Side-chain review of a nanobody against a RelE/ParE family toxin

The target is a bacterial toxin of the RelE/ParE family, part of a type II toxin-antitoxin system. The site lies mainly on two helices, with a neighbouring strand at its edge.

Target sequence: MYKIEYLPCALDDLKEIAGYIMDKLDNPIAAENLVKEIVEKVDLLSDFPYSAPCYMPIKSLTHEYRKLLVKNYFIFYKVNETEKTVTVARIIYARRNIGTLLENT

Starting nanobody sequence: EVQLVESGGGVVQPGGSLRLSCAASGFTFSRRFMSWVRQAPGKGPEWVSSIFFGGHLALYADSVKGRFTISRDNSKNTLYLQMNSLRPEDTALYYCAKEDYGGSGREYSSQGTLVTVSS

Here is the predicted structure of the unmutated complex.
Amino acid sequence: MYKIEYLPCALDDLKEIAGYIMDKLDNPIAAENLVKEIVEKVDLLSDFPYSAPCYMPIKSLTHEYRKLLVKNYFIFYKVNETEKTVTVARIIYARRNIGTLLENT
Amino acid sequence: EVQLVESGGGVVQPGGSLRLSCAASGFTFSRRFMSWVRQAPGKGPEWVSSIFFGGHLALYADSVKGRFTISRDNSKNTLYLQMNSLRPEDTALYYCAKEDYGGSGREYSSQGTLVTVSS
Repeated sequence: MYKIEYLPCALDDLKEIAGYIMDKLDNPIAAENLVKEIVEKVDLLSDFPYSAPCYMPIKSLTHEYRKLLVKNYFIFYKVNETEKTVTVARIIYARRNIGTLLENT
Repeated sequence: EVQLVESGGGVVQPGGSLRLSCAASGFTFSRRFMSWVRQAPGKGPEWVSSIFFGGHLALYADSVKGRFTISRDNSKNTLYLQMNSLRPEDTALYYCAKEDYGGSGREYSSQGTLVTVSS
């Protein structure tokens, strides 16, 4: 099994997503359920780390990312085969400028 | 107006356990993420754990997974951290924090509670 890690910026992405739903849409049930689904789908990567397709970069990236879709959110992660680790780098609403956000991680 | 008051810290031997509490007031507790953050001597703040609104979903730093359990009681406006299998590297001042969104960052207590793990 692979170990699942979240970068600090990915944890912040989760909190921002849930906070938006809670504060702007006043829907705590939907906020918790969305985050729960994201975490559960990411946890499946511990057994199936290569199940999501590679993200084809628009510009040269220094690292290969994989892109998992959960609802309207892309979960960008990397697999370190040597360390047996899946690192979640960002969780991004599907229509944002993904290349710029990943370069800043 | 926001007030966060920690308690439950102390001195414990390696392998021991402590339970931290954080009493919260001045905001709608049940509508906010709550977090534990720690600061070891000579180091910057380190996020430890966060818990979602209903208390059913929690996230942990890798360094504490399987040893620490965060929980909350929304009826008492209280956040908890159960710390088991304590190690010397867990020695730190522990703060509870109210999480804000949209880039605002956290609101921390002013004091924290000291946890010392030494043989």

Numbering is sequential along each chain, with no antibody scheme applied. The target's helices present a nonpolar patch of Ala18, Met22 and Val35, bordered by charged residues such as Lys15, Asp23 and Glu32, with Asp26 in the connecting loop. In the starting design, binder Phe33, Phe52 and Phe53 cover the patch, while binder Arg31 and Glu99 pair with target Asp26 and Lys15. All structures, and all verdicts on whether binding rises, falls or holds, are computed rather than measured.

The first candidate makes one substitution in the starting binder: p.Gly102Tyr. The predicted outcome for binding is an improvement. Glycine only grazes target Glu16, whereas tyrosine also reaches toward Tyr20 and Asp23. The ring may help cover the edge of the site, though these contacts are too faint to explain the gain firmly. This candidate becomes the current lead.

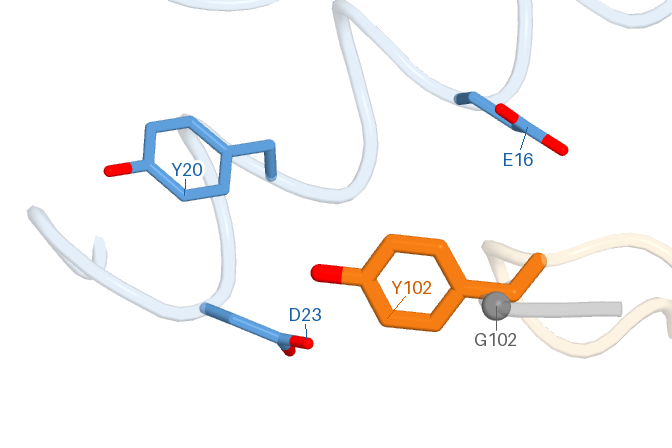
The p.Gly102Tyr substitution, with the old residue in gray, the new in orange, and target Glu16, Tyr20 and Asp23 in blue. Dashes in these pictures mark polar contacts in a single prediction; the discussion ignores those that don't recur across predictions.

Next to the current lead, the p.Gly54Asp variant is predicted to bind far worse. The glycine backbone hydrogen-bonds to target Glu32, and with aspartate the binder has no reliable placement. Repulsion between neighbouring carboxylates may contribute.

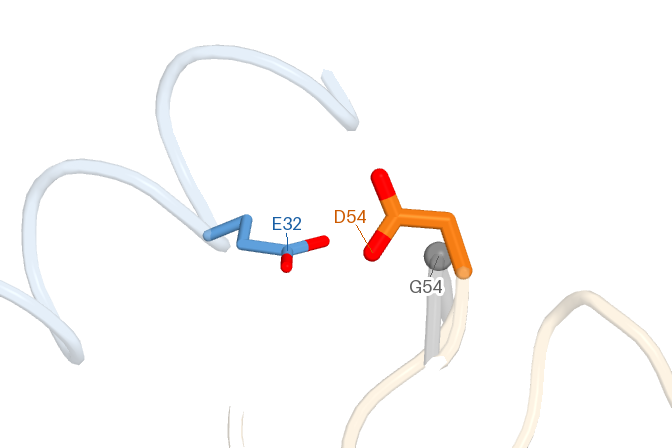
The p.Gly54Asp substitution beside target Glu32.

Predicted binding after p.Phe52Asn is reduced. Phenylalanine lies against target Ala18, Glu32 and Val35, of which asparagine keeps only Val35. Binder Phe33, Trp47 and Phe53 also lose contact with target Ala18, Leu11 and Pro28, respectively. Gains elsewhere, including a salt bridge from binder Arg32 to target Asp23, apparently cannot replace this nonpolar packing.

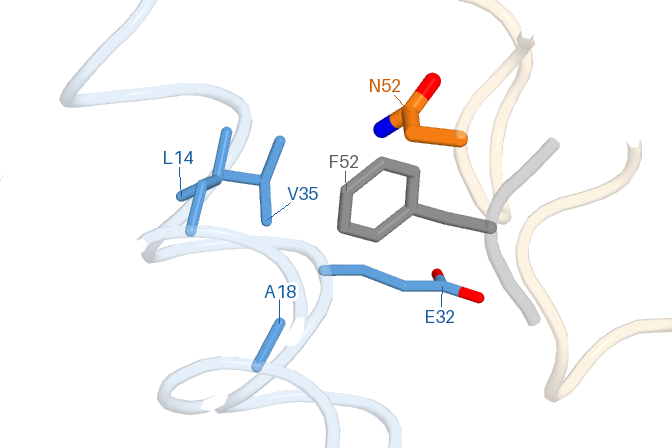
The p.Phe52Asn substitution with target Leu14, Ala18, Glu32 and Val35.

The binder next receives p.Gly54Arg, and the computed outcome is essentially no change. The backbone hydrogen bond to target Glu32 survives, and the arginine side chain rests on target Pro28 and Ile29. A long residue evidently can fit here, but its added contacts bring no clear benefit, so the current lead keeps glycine.

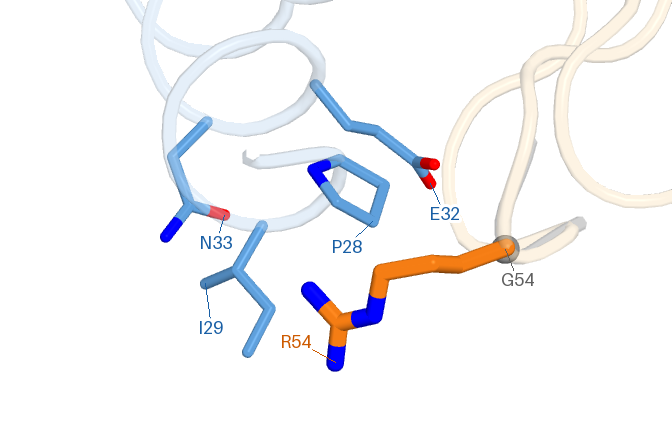
The p.Gly54Arg substitution with target Pro28, Ile29, Glu32 and Asn33.

Compared with the current lead, the p.Phe53Val candidate is expected to bind far worse. The phenyl ring spans target Ala18, Met22, Pro28 and Ala31, bridging the two helices. The valine variant yields no trustworthy complex, plausibly because its short side chain cannot reach across that surface.

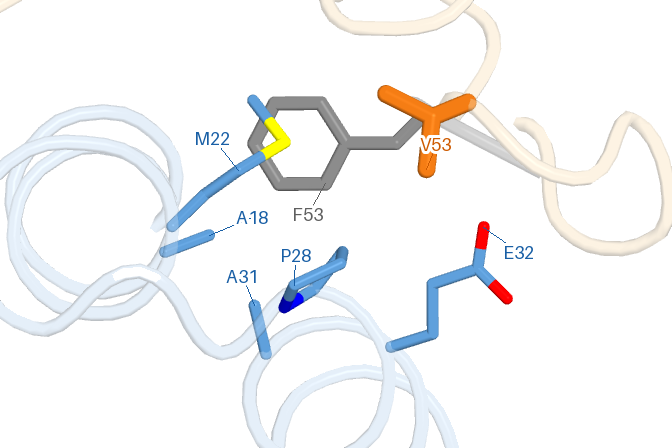
The p.Phe53Val substitution with target Ala18, Met22, Pro28 and Ala31.

Modelled binding after p.Phe53Ile is sharply reduced. Isoleucine is larger than valine and strongly hydrophobic, yet no dependable arrangement replaces the ring's contacts around target Met22 and Pro28. This suggests that the position needs a particular shape as well as nonpolar character.

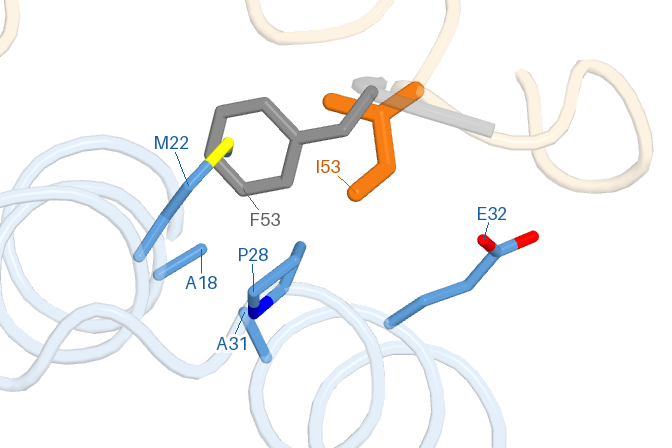
The p.Phe53Ile substitution among target Ala18, Met22, Pro28 and Ala31.

Another candidate carries p.Leu57Met, with a predicted outcome of little change in binding. Both residues touch target Glu32 and Lys36 and hydrogen-bond to Glu32 through the backbone. Methionine trades target Val35 for Val39, one helical turn along, in what looks like an even exchange. The current lead retains leucine.

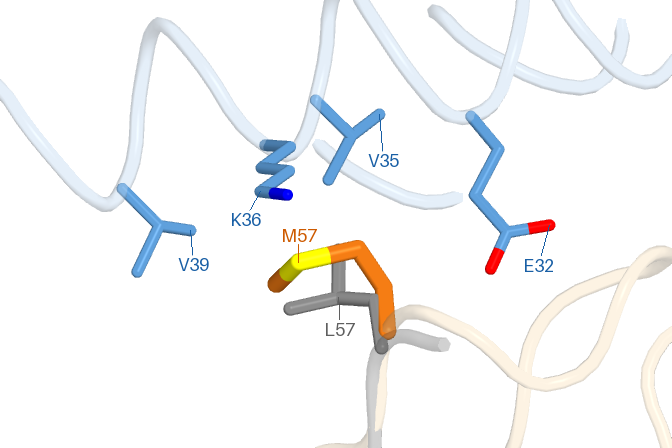
The p.Leu57Met substitution with target Glu32, Val35, Lys36 and Val39.

Against the current lead, the p.Phe33Trp variant is predicted to bind worse. Phenylalanine sits against target Lys15 and Ala18, while the tryptophan variant's position on the target is uncertain. The larger indole may be hard to accommodate so close to the helix.

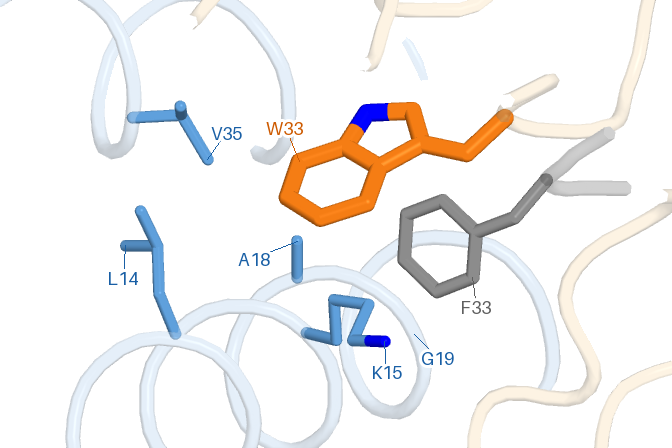
The p.Phe33Trp substitution with target Leu14, Lys15, Ala18, Gly19 and Val35.

Computed binding after p.Arg31Gly is greatly reduced. Arginine lies along target Met22 and forms a salt bridge with Asp26, so it serves both the nonpolar patch and its charged border. Glycine can do neither, which probably explains why this candidate finds no well-defined binding mode.

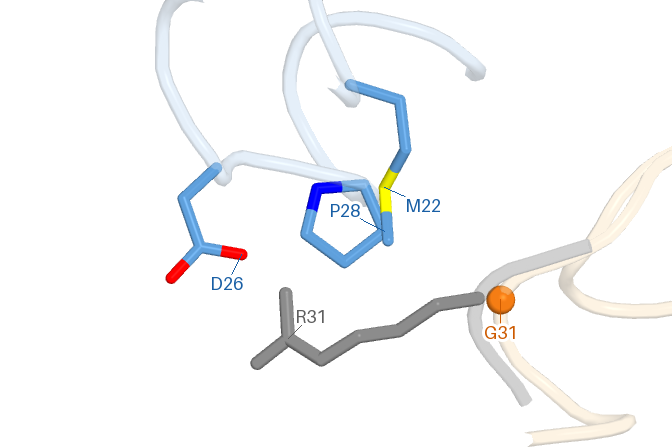
The p.Arg31Gly substitution near target Met22, Asp26 and Pro28.

The substitution p.Gly54Asn is made in the binder, and the predicted outcome is a steep decline. No credible complex remains in which to check the backbone bond to target Glu32. Asparagine is neutral, so charge alone cannot explain the losses at this position, and the tolerance of arginine argues against simple crowding. Short polar side chains may disturb the local backbone, but the contacts do not settle this.

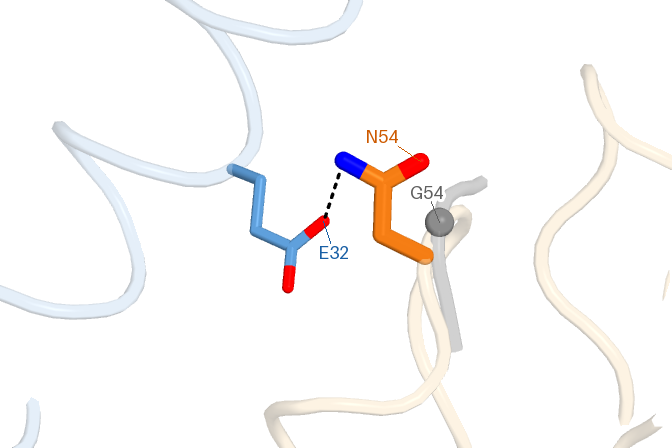
The p.Gly54Asn substitution beside target Glu32.

Next to the current lead, the p.Phe53Lys candidate is modelled as binding far worse. It cannot be placed on the target with any certainty. Lysine would bring a charge into the ring's seat among target Ala18, Met22, Pro28 and Ala31, none of which could offset the likely cost of shedding its water.

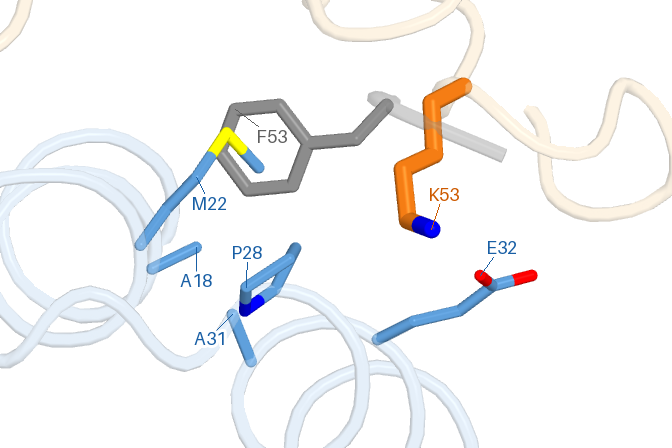
The p.Phe53Lys substitution with target Ala18, Met22, Pro28 and Ala31.

Expected binding after p.Glu99Ile is much weaker. Glutamate forms a salt bridge with target Lys15, and the isoleucine variant has no convincing bound arrangement. A nonpolar replacement presumably leaves that lysine at the interface without its countercharge.

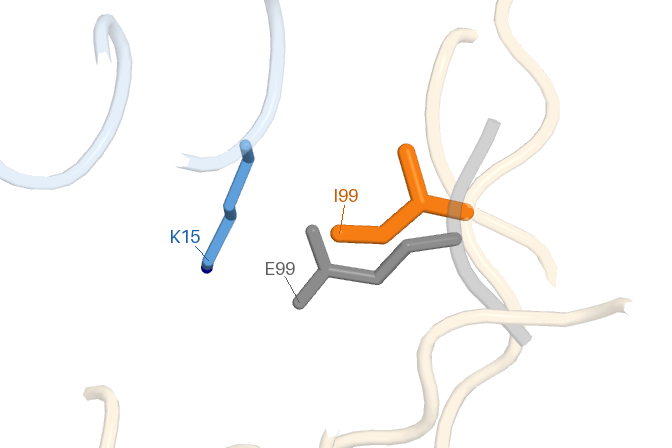
The p.Glu99Ile variant laid onto the current lead's pose, with target Lys15.

The binder is then given p.Tyr101Trp. The computed outcome for binding is a large decline. Tyrosine lies over target Gly19, Met22 and Asp23, where the glycine's lack of a side chain lets a ring approach the helix closely. Tryptophan may be too broad for that space, though its complex is too uncertain to confirm this.

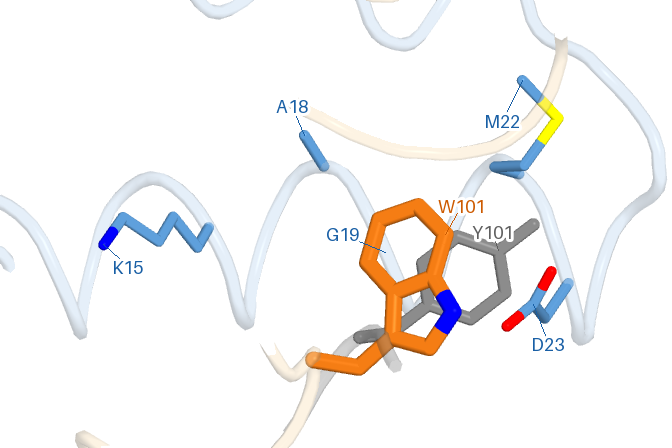
The p.Tyr101Trp substitution with target Lys15, Ala18, Gly19, Met22 and Asp23.

Relative to the current lead, the p.Gly55Arg variant is predicted to bind far worse. Glycine only brushes target Glu32, and although arginine offers the opposite charge, no reliable complex results. So slight a contact does not explain the loss. The binder's loop may depend on backbone angles that glycine adopts easily.

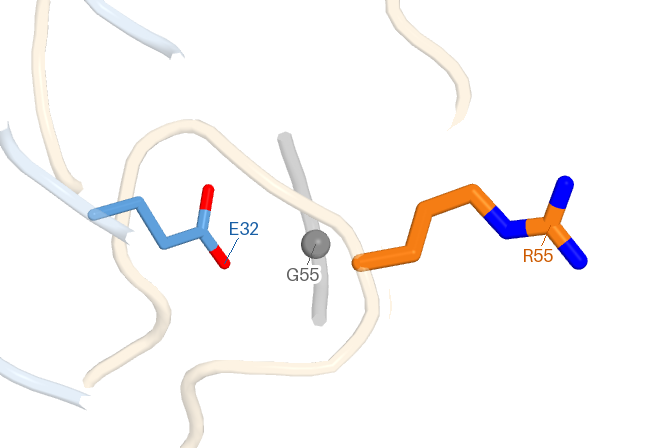
The p.Gly55Arg variant laid onto the current lead's pose, with target Glu32.

Predicted binding after p.Phe53Arg is severely reduced, and the bound geometry is unresolved. Arginine has a flat end group, but that group is charged and sits on a flexible chain. Like lysine, it seems a poor substitute for a phenyl ring against target Ala18, Met22, Pro28 and Ala31.

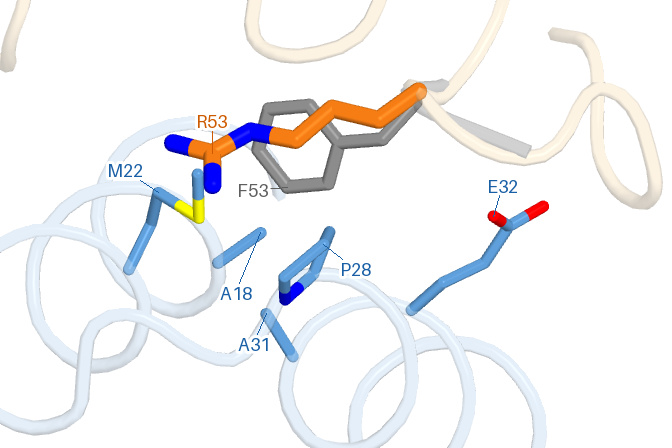
The p.Phe53Arg variant laid onto the current lead's pose, with target Ala18, Met22, Pro28 and Ala31.

A further candidate carries p.Leu57Val, and the modelled outcome is an improvement in binding. Valine keeps the backbone bond to target Glu32 and the packing against Glu32 and Lys36. It gives up target Val35, and binder Tyr101 loses touch with target Asp23, so the contacts do not account for the gain. Unlike leucine or methionine, valine branches next to the backbone, which may steady this stretch of the binder. The current lead now carries p.Leu57Val + p.Gly102Tyr.

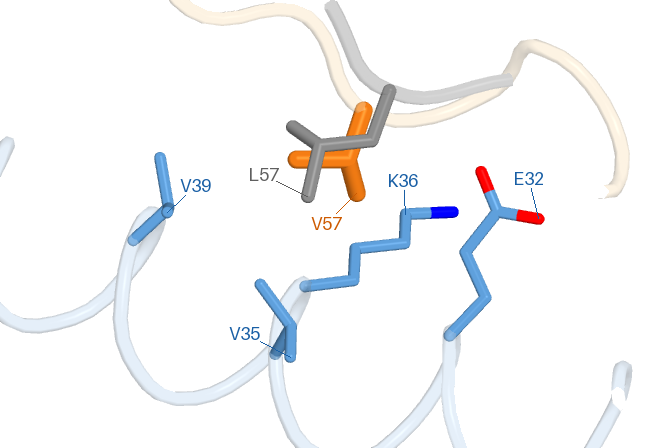
The p.Leu57Val substitution with target Glu32, Val35, Lys36 and Val39.

Beside this current lead, the p.Phe53Leu candidate is expected to bind far worse. Leucine keeps target Met22 and Pro28 and picks up Glu32, but loses Ala18 and Ala31. Binder Phe52 also comes away from target Ala18 and Glu32, and binder Val57 loses its backbone bond to Glu32. New contacts with target Tyr6 and Val39 do not compensate. The ring at position 53 therefore appears to help seat its neighbours.

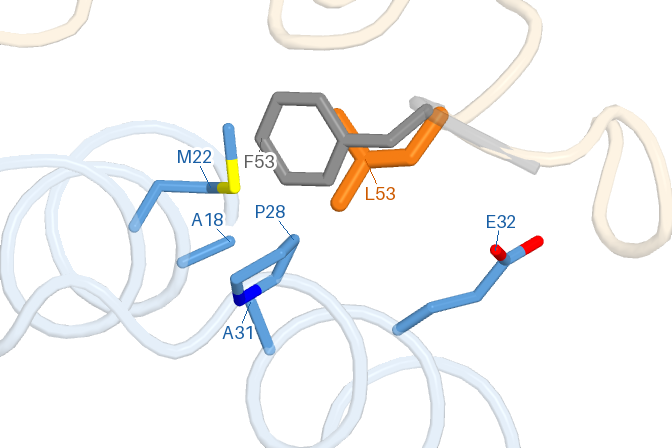
The p.Phe53Leu substitution with target Ala18, Met22, Pro28, Ala31 and Glu32.

Computed binding after p.Phe52Tyr is improved. The ring still meets target Ala18, Glu32 and Val35, though no longer Leu14, and the added hydroxyl hydrogen-bonds to the backbone of target Lys15. Binder Val57 and Tyr102 gain packing against target Val35 and Glu16, respectively, while binder Leu59 exchanges target Leu14 for Tyr6. Given the asparagine result, a polar group seems useful here when the ring is retained. The substitution is carried forward.

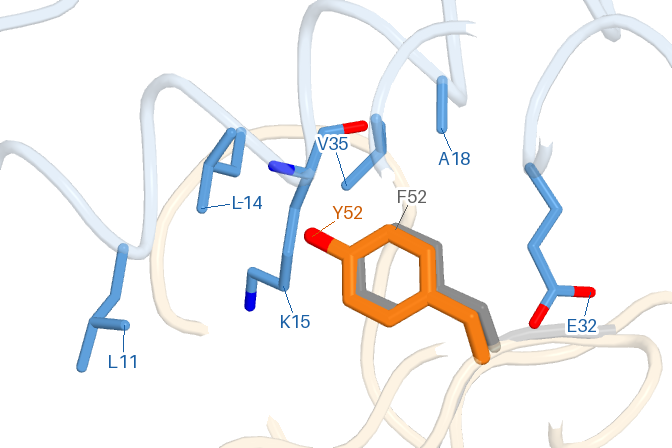
The p.Phe52Tyr substitution with target Leu14, Lys15, Ala18, Glu32 and Val35.

The best-ranked design of the series is p.Phe52Tyr + p.Leu57Val + p.Gly102Tyr. It is predicted to bind far better than the starting nanobody, with moderate confidence in the modelled interface.

Final sequence: EVQLVESGGGVVQPGGSLRLSCAASGFTFSRRFMSWVRQAPGKGPEWVSSIYFGGHVALYADSVKGRFTISRDNSKNTLYLQMNSLRPEDTALYYCAKEDYYGSGREYSSQGTLVTVSS

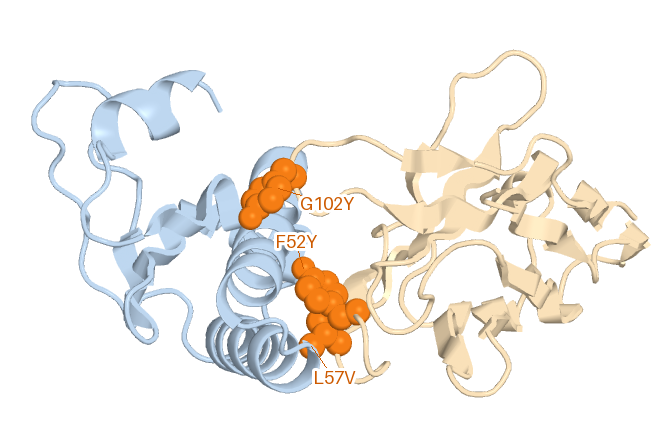
The whole final complex, with the target in pale blue, the binder in pale orange and the side chains that differ from the start as orange spheres.

Against this target, the predictions favor closely fitted aromatic rings over the nonpolar face of the two helices. Binder position 53 calls for phenylalanine, since valine, isoleucine, leucine, lysine and arginine all fare far worse. Position 52 does best with tyrosine, which combines packing with a hydrogen bond to the target backbone. Binder Phe33 and Tyr101 are both preferred to the bulkier tryptophan. At the rim, tyrosine is favored over glycine at binder position 102, and in the final model it hydrogen-bonds to target Asp23 and the backbone of Tyr20.

Around that core, the predictions favor keeping binder Arg31 opposite target Asp26 and binder Glu99 opposite target Lys15. Binder residues 54 to 57 hold target Glu32 through backbone hydrogen bonds in the final model, and are well served by glycine at 54 and 55 and a compact valine at 57. Arginine is tolerated at 54 without benefit. The changes to avoid are aspartate or asparagine at 54, arginine at 55, removal of either salt bridge, and loss of the ring at 52 or 53.